# Nanobody substitutions against a bacterial C-methyltransferase domain protein

The target was a bacterial C-methyltransferase domain-containing protein, possibly represented here by a single domain. The binding site centred on a short helix, flanked by strands, loops and a second helix.

Target sequence: MEEREQQGKRVVLWGGGSKAVSFLTRIEGSDSIEQVVDINPHKQGAFMPGTGQMVIAPADLRAAPPDTVIVANPVYEVEIGATLGSLGLSPELLCLDG

Starting nanobody (VHH) sequence: QVQLQESGGGLVQAGGSLRLSCAVSGSSVSLIVMDWYRQAPGKQRELVASLGRYGSTNYADSVKGRFTITRDNAKNTVYLQMNSLKPEDTAVYYCHAIKEGPDEPGGFYHYWGQGTQVTVSS

Structure prediction before any mutation:
């Protein structure tokens, strides 16, 4: 996290559920993750509880292309990769430990 | 159905400026991601600028610092301000929109304008 931030790399977290909340509250430097992606339209435009990252829709990544996407639930890694590809993006994908 | 109509293209000398407009109907510009693409003769269409729903912007390296994408929600219009134009900027410019599909998470609707010609003479 800190190394990617110091090199100007943009990191987003995909999935705004409880795994994301746990991850963001436990790590140092979570404020360097400015945005969380979620497909649920009821979460988009709101902010993550406790840590305050804005929740955005997948399409918004066109205007804020990440270098790295952290996948909160590894079960969705393939689907998330396909969605990013359909947006013309090819960031590094990193899954949280499961 | 979202419909996009570009205007403002034309002939300009190098170093000059133009502002392209993209009028949007069928949706509010505040609810969609808006892009400008361009395609020069014999080249692939390339992304020039993007504007997200929450104000994020991204630009191709070749235009960064010279081009600015904005929107006016009251007029339901997106703009591309192009300054310090170079002959290499000569292309057909297309307005493009991406909308999230309501019943297909991760699916997207794509909408294209018909394009407007920008010609930059030396």
């Amino acid at each position: 996290m800190e190394e990617r931030e110091q090199q100007g790399k943009r990191v987003v977290l995909w999935g705004g559920g409880s795994k994301a909340v746990s991850f963001l509250t436990r790590i140092e430097g979570s404020d360097s993750i400015e945005q969380v992606v979620d497909i649920n339209p009821h979460k988009q435009g709101a902010f993550m509880p406790g840590t305050g990252q804005m929740v955005i829709a997948p399409a918004d990544l066109r205007a804020a292309p990440p270098d790295t996407v952290i996948v909160a639930n590894p079960v969705y890694e393939v689907e998330i990769g396909a969605t990013l590809g359909s947006l013309g993006l090819s960031p590094e994908l990193l899954c949280l430990d499961g | 159905q979202v419909q996009l109509q570009e205007s403002g293209g034309g002939l300009v000398q190098a170093g000059g400026s133009l502002r392209l407009s993209c009028a949007v109907s069928g949706s509010s510009v505040s609810l969609i991601v808006m892009d400008w693409y361009r395609q020069a003769p014999g080249k692939q269409r390339e992304l020039v600028a993007s504007l997200g729903r929450y104000g994020s912007t991204n630009y191709a390296d070749s235009v960064k610092g010279r081009f600015t994408i904005t929107r006016d929600n009251a007029k339901n219009t997106v703009y591309l301000q192009m300054n310090s134009l170079k002959p290499e900027d000569t292309a057909v410019y297309y307005c493009h929109a991406i909308k999230e599909g309501p019943d297909e998470p991760g699916g997207f609707y794509h909408y294209w304008g018909q394009g407007t010609q920008v010609t930059v003479s030396s």

All structures and outcomes here were computed predictions, and none was measured at the bench. Numbering runs sequentially along each chain, without an antibody scheme.

In the starting model, binder Asp35 and Tyr37 held target Arg62 through a salt bridge and a hydrogen bond. CDR2 lay against target Asp60, Ala63 and the neighbouring strands, while CDR3 reached the second helix. Each variant was compared with the parent, meaning the best design up to that point.

## 1. F108S

F108S in CDR3 reduced predicted binding. Binder Phe108 had rested against target Pro58, Ala59, Thr83, Ser86 and Leu87, spanning both helices. With serine, the complex could not be modelled reliably, probably because a small polar side chain left this largely nonpolar patch uncovered.

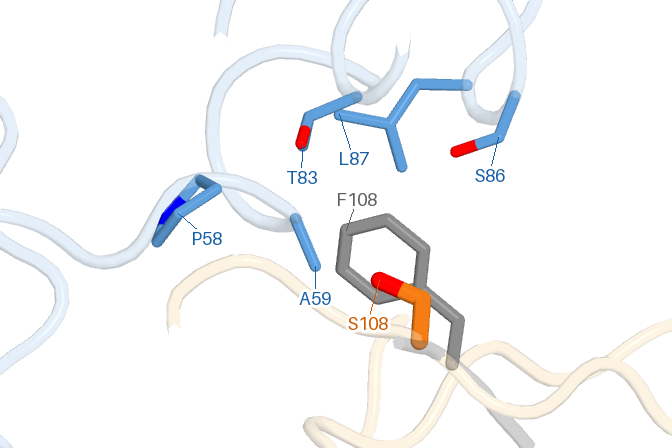
F108S is shown with the old side chain in gray, the new one in orange, and target Pro58, Ala59, Thr83, Ser86 and Leu87 in blue. Here and below, any dashes link polar atoms that lie close in one sampled model; the text goes by what most predictions agree on, which may be fewer bonds.

## 2. R53H

With R53H in CDR2, predicted binding was essentially unchanged. Histidine kept arginine's packing and backbone hydrogen bond to target Asp60 and added another hydrogen bond to it, while binder Ile98 gained contact with target Ala59. Either side chain seemed to suit the aspartate, and the parent kept arginine.

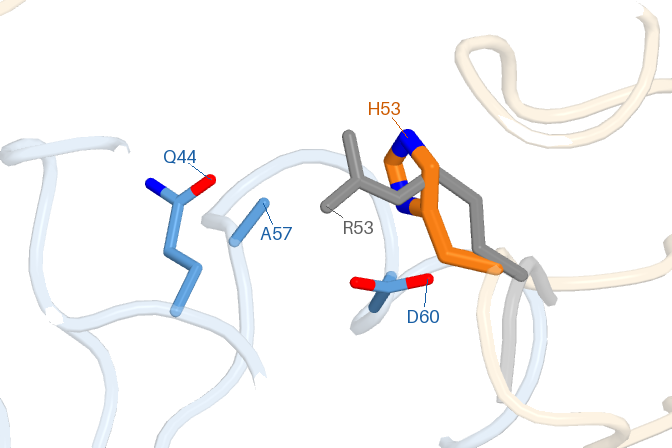
R53H is shown beside target Gln44, Ala57 and Asp60.

## 3. S56Y

S56Y in CDR2 improved predicted binding. Serine had touched only target Ala63, whereas tyrosine also reached Gln35 and Ala64. The ring probably helped by covering surface beyond serine's reach. This variant became the parent.

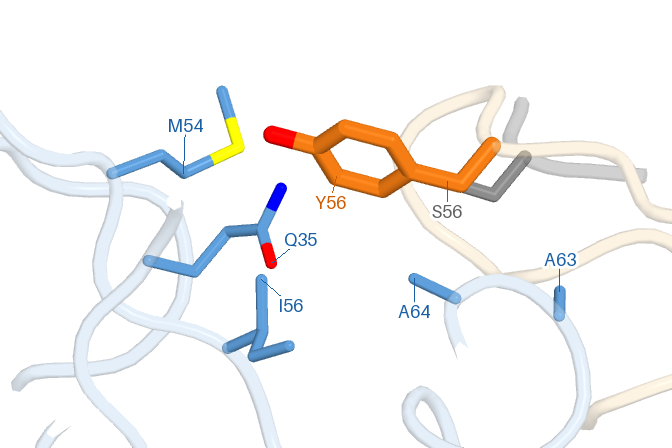
S56Y is shown with target Gln35, Met54, Ile56, Ala63 and Ala64.

## 4. Y56R

The Y56R variant ranked worse than the parent. Arginine stayed against target Ala63 and Ala64 and formed a salt bridge with Glu34, but it lost Gln35 and came close to the target's positively charged Arg10. Repulsion and the loss of the ring may have outweighed the new ion pair.

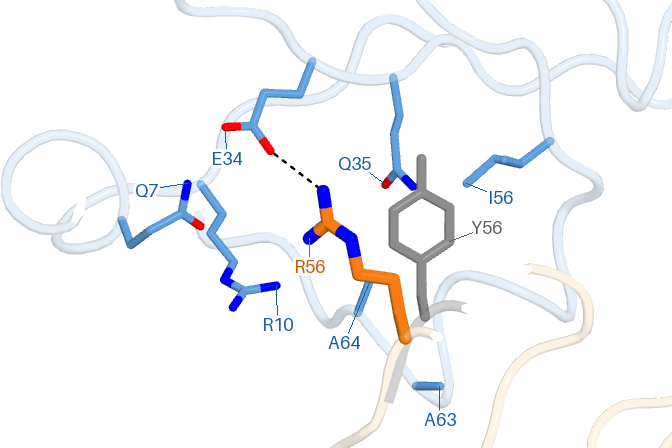
Y56R is shown among target Arg10, Glu34, Gln35, Ala63 and Ala64.

## 5. I32V and I98L

Together, I32V in CDR1 and I98L in CDR3 were superior by the score, and both were carried forward. Binder position 32 had no persistent target contact with either side chain. At position 98, leucine kept the contact with target Arg62 and exchanged target Leu87 for Ala59. Its different branching may have fitted the short helix better, but neither substitution was tested alone, so neither could be credited.

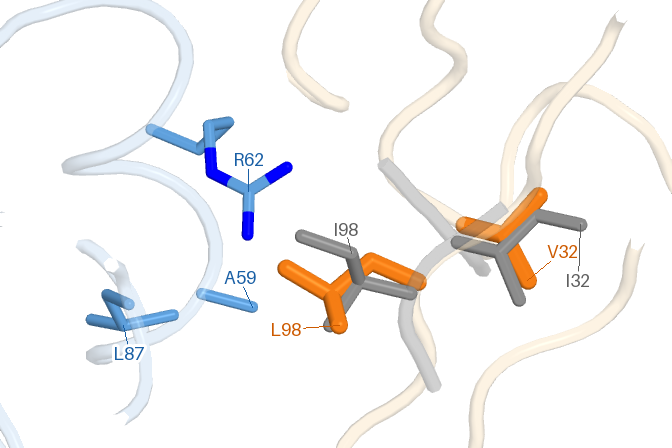
I32V and I98L are shown with target Ala59, Arg62 and Leu87.

## 6. E100M

The CDR3 variant E100M was predicted to bind worse. Glutamate had contacted target Ala57 and Ala59 and hydrogen-bonded to the Ala59 backbone. Methionine lay against target Pro58 and Ala59 without that bond, and binder Phe108 lost its own contact with Pro58. Nonpolar packing apparently did not replace a good hydrogen-bond acceptor at the start of the helix.

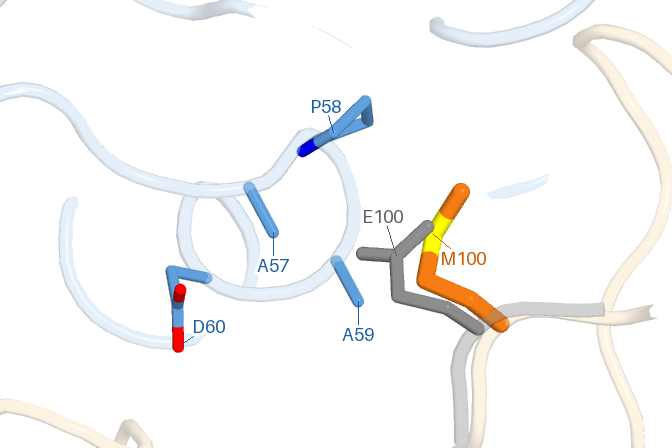
E100M is shown beside target Ala57, Pro58, Ala59 and Asp60.

## 7. F108Q

F108Q greatly reduced predicted binding. The phenyl ring had bridged the two target helices, and the glutamine variant had no dependable placement. Glutamine is longer than serine but also polar, suggesting that this patch needed hydrophobic cover as well as reach.

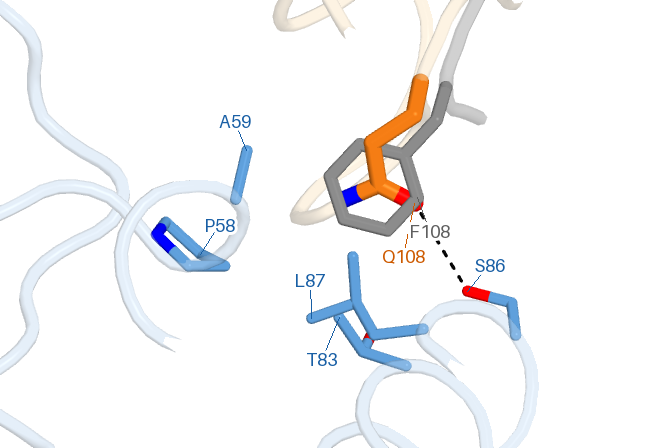
F108Q is shown with target Pro58, Ala59, Thr83, Ser86 and Leu87.

## 8. D35E

D35E in CDR1 ranked better and entered the parent. Both acids formed a salt bridge with target Arg62, although binder Val33 and Ser50 stopped touching that arginine after the substitution. Glutamate's extra methylene may have allowed a more comfortable geometry for the ion pair, but the contacts alone did not explain the gain.

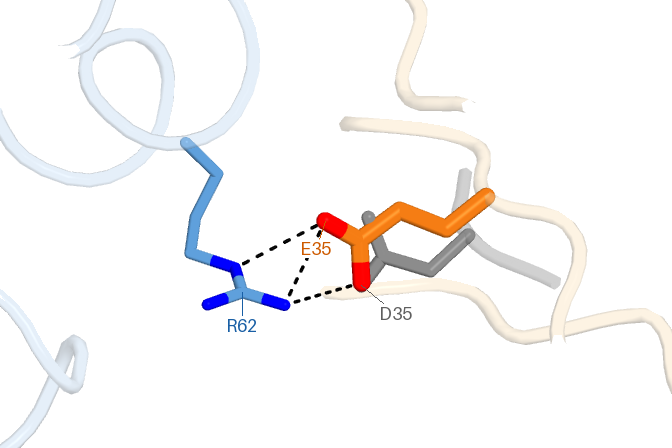
D35E is shown with target Arg62.

## 9. S50G

The CDR2 variant S50G was far inferior by the score. Serine had sat against target Ala63, which glycine only grazed, and binder Tyr56 lost its contact with the same alanine. The small serine side chain thus seemed to support a close fit that also involved its neighbour.

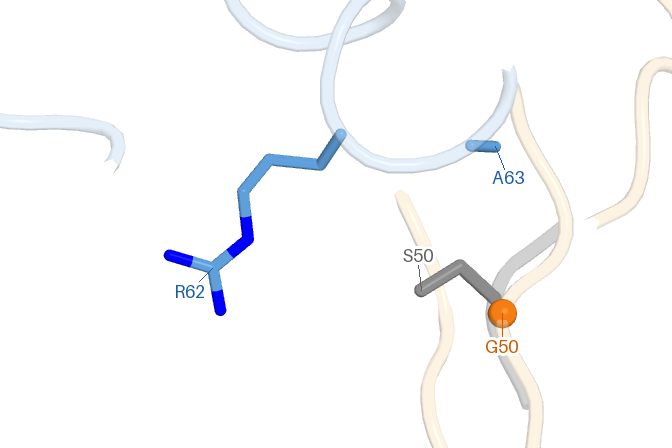
S50G is shown beside target Arg62 and Ala63.

## 10. G106F and F108V

Combining G106F and F108V in CDR3 left predicted binding about the same. Binder Gly106 had only brushed target Ser86, whereas Phe106 contacted target Ile39, Tyr76, Glu79 and Thr83, with a backbone hydrogen bond to Thr83. Binder Val108 retained only target Leu87 from the old ring's contacts.

Elsewhere, binder Arg53 gained a salt bridge with target Asp60, binder Tyr54 lost target Met54, and binder Glu100 lost packing against target Ala57 and Ala59. The new ring may have offset removal of the old one, though the effects were not separated. Neither substitution was kept.

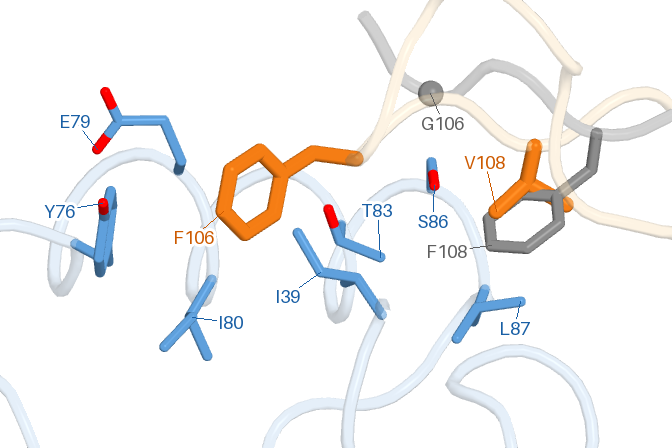
G106F and F108V are shown with target Ile39, Tyr76, Glu79, Thr83, Ser86 and Leu87.

## 11. N58Y

N58Y in CDR2 ranked about level with the parent and was not adopted. Tyrosine touched target Ala63 and Pro65, just as asparagine had. The larger side chain appeared to fit without finding any new partner.

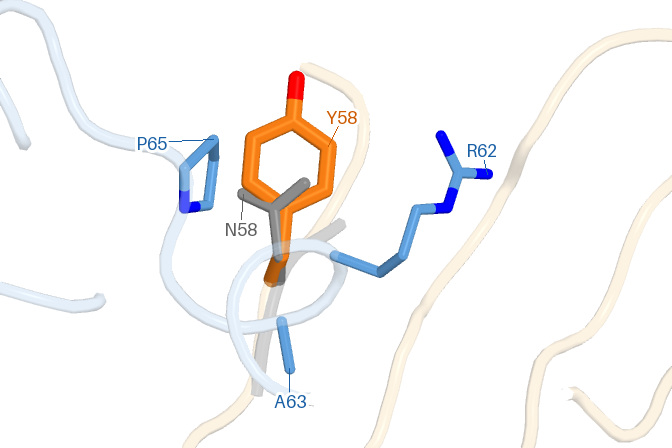
N58Y is shown near target Arg62, Ala63 and Pro65.

## 12. Y54H

Predicted binding was reduced by Y54H in CDR2. Tyrosine had covered target Gln44, Gly45, Met54, Ile56 and Asp60 and hydrogen-bonded to the Gly45 backbone. Of these, histidine kept only Met54 and Ile56. The smaller, more polar ring probably covered too little, despite a new backbone hydrogen bond between binder Gly106 and target Ser86.

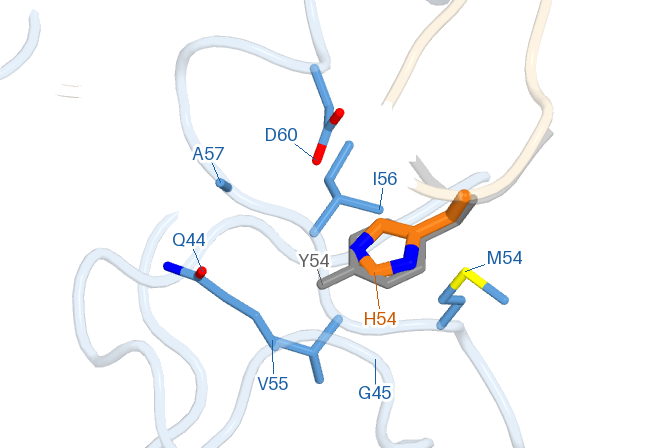
Y54H is shown with target Gln44, Gly45, Met54, Ile56 and Asp60.

## 13. Y54W

The Y54W variant was predicted to bind about as well as the parent. Tryptophan covered the same target residues as tyrosine but lacked the hydrogen bond to target Gly45. Broad aromatic contact therefore seemed more important than that bond. The parent kept tyrosine.

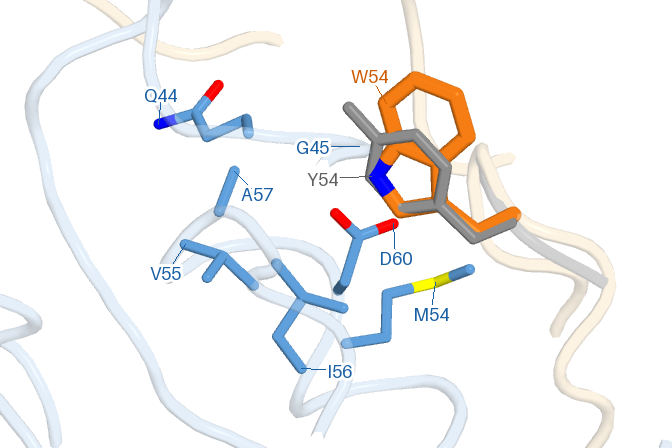
Y54W is shown against target Gln44, Gly45, Met54, Ile56 and Asp60.

## 14. R53D

R53D ranked far worse. In the parent, binder Arg53 had hydrogen-bonded to target Gln44 and held target Asp60 through packing and a backbone hydrogen bond. The variant gave no trustworthy binding arrangement. Repulsion from Asp60 was a likely cause, consistent with the earlier tolerance of histidine.

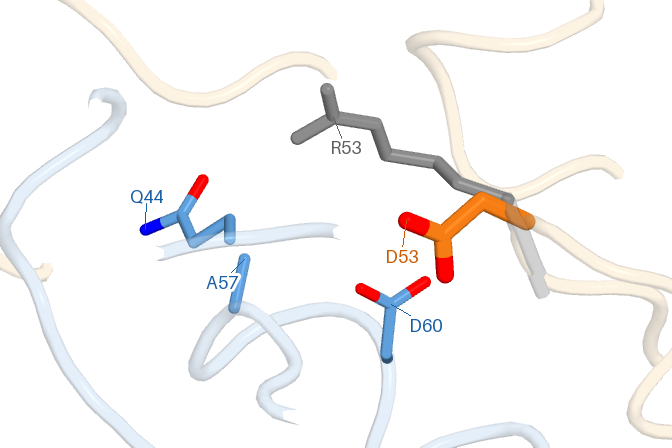
R53D is overlaid on the parent's pose, with target Gln44, Ala57 and Asp60.

## 15. S50E

S50E sharply reduced predicted binding. Serine had fitted against target Ala63, but with glutamate the binder could not be placed with confidence. A long, charged side chain may have crowded this spot. Taken with the glycine result, this suggested a narrow size preference.

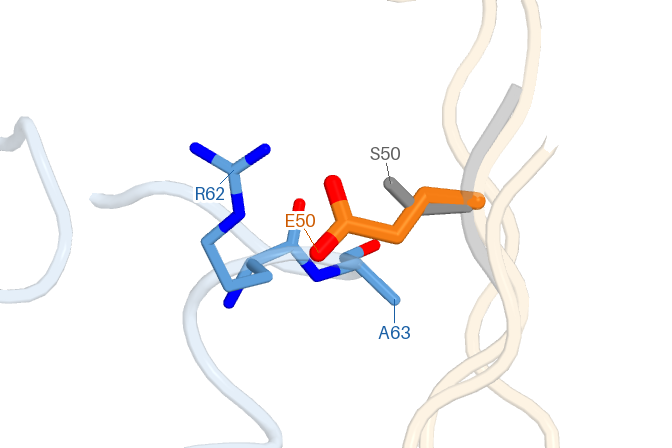
S50E is overlaid on the parent's pose, with target Arg62 and Ala63.

## 16. Y56E

The Y56E variant was predicted to bind far worse. Glutamate still touched target Ala63 and Ala64, and it replaced packing against target Gln35 with a hydrogen bond. These modest changes did not explain so large a drop. One possible cost was stripping water from a charged group beside the alanines.

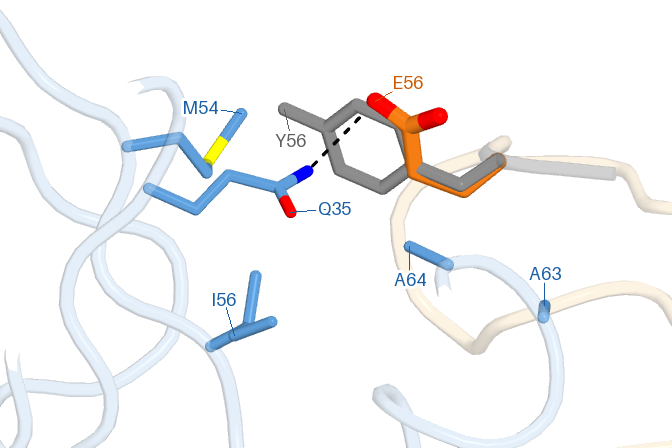
Y56E is shown with target Gln35, Met54, Ile56, Ala63 and Ala64.

## 17. Y56F

Y56F was comparable to the parent by the score. Phenylalanine kept the contacts with target Gln35, Ala63 and Ala64 and added Met54, while binder Arg53 gained a salt bridge with target Asp60. The ring, more than the hydroxyl, appeared to be what mattered. Tyrosine stayed in the parent.

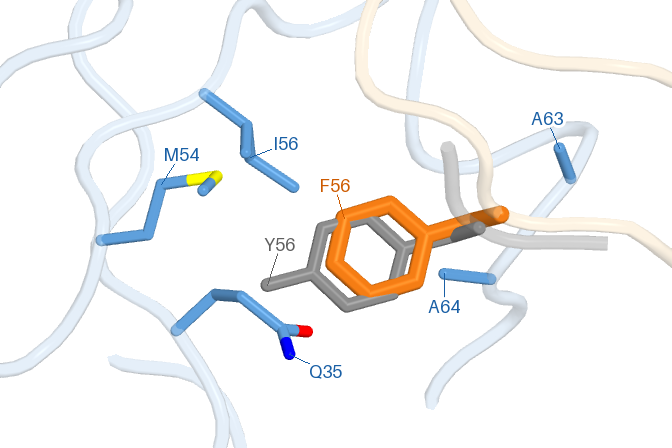
Y56F is shown beside target Gln35, Met54, Ile56, Ala63 and Ala64.

## 18. Y54D

With Y54D, predicted binding was much reduced. Aspartate gave up all of tyrosine's contacts and instead hydrogen-bonded to target Gln35. Binder Val33 also lost target Asp60, and binder Tyr56 lost target Gln35. A short acid probably could not cover the strand surface, and nearby Asp60 may have repelled it.

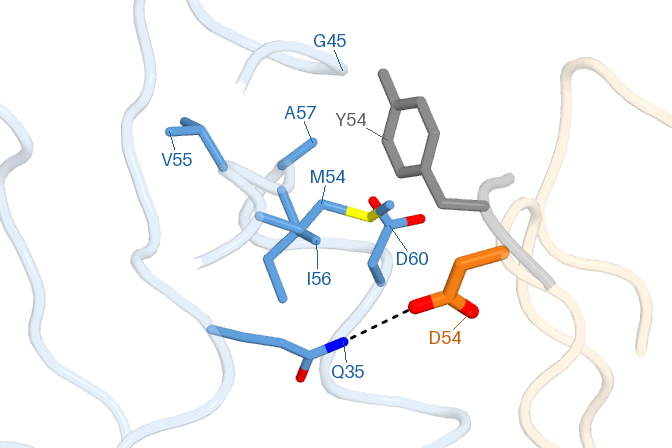
Y54D is shown with target Gln35, Gly45, Met54, Ile56 and Asp60.

## 19. G101D

G101D in CDR3 improved predicted binding and was carried forward. Neither glycine nor aspartate made lasting contact with the target. Binder Arg53 gained a salt bridge with target Asp60, binder Glu100 shifted its packing from target Ala57 and Ala59 to Pro58, and binder Leu98 lost target Arg62. The benefit was presumably indirect, perhaps because replacing glycine restricted the loop's shape.

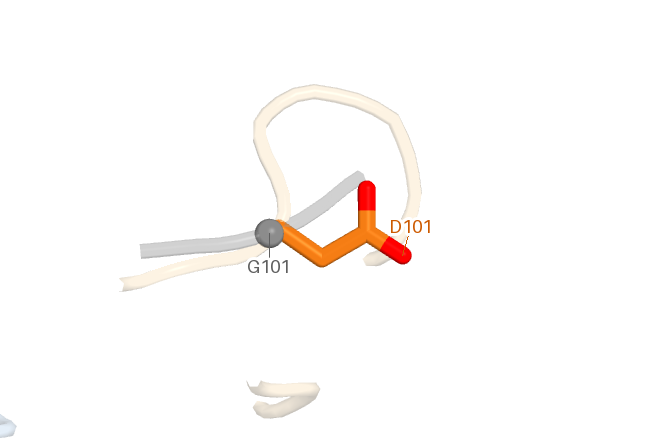
G101D is shown with no target residue close enough to be drawn.

## Final design

The best design carried I32V, D35E, S56Y, I98L and G101D. It ranked far better than the starting nanobody, and its interface was predicted with confidence.

Final sequence: QVQLQESGGGLVQAGGSLRLSCAVSGSSVSLVVMEWYRQAPGKQRELVASLGRYGYTNYADSVKGRFTITRDNAKNTVYLQMNSLKPEDTAVYYCHALKEDPDEPGGFYHYWGQGTQVTVSS

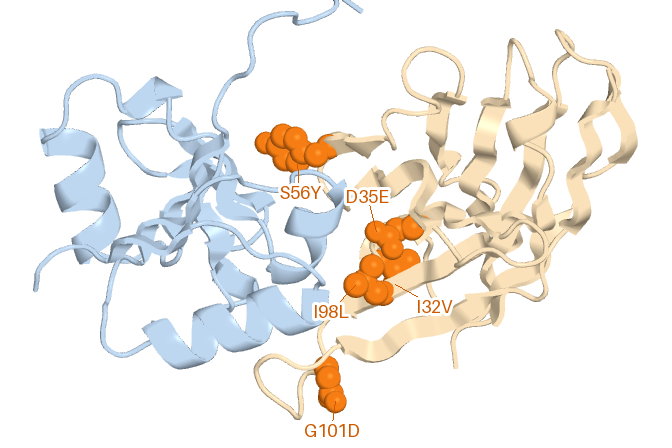
The whole final complex is shown with the target in pale blue, the binder in pale orange, and side chains that differ from the start as orange spheres.

## What the target wanted from a binder

The predictions favored large aromatic side chains at binder position 54 (tyrosine or tryptophan) over the target strands, and at position 56 (tyrosine or phenylalanine) over target Ala63 and Ala64. They also favored binder Phe108 across the two helices, with valine tolerated in a variant that added a ring at position 106.

Polar contacts anchored the short helix. Target Arg62 paired with binder Tyr37 and an acid at position 35, where glutamate ranked above aspartate. Target Asp60 accepted arginine or histidine at binder position 53, and binder Glu100 bonded to the target's Ala59 backbone. Serine was the best residue tried at binder position 50. The predictions also favored binder Val32 and Leu98 as a pair, and Asp101 away from the contact surface.

The substitutions to avoid, by these predictions, were acids at binder positions 50, 53, 54 and 56, glycine at 50, histidine at 54, arginine at 56, methionine at 100, and polar replacements for the ring at 108.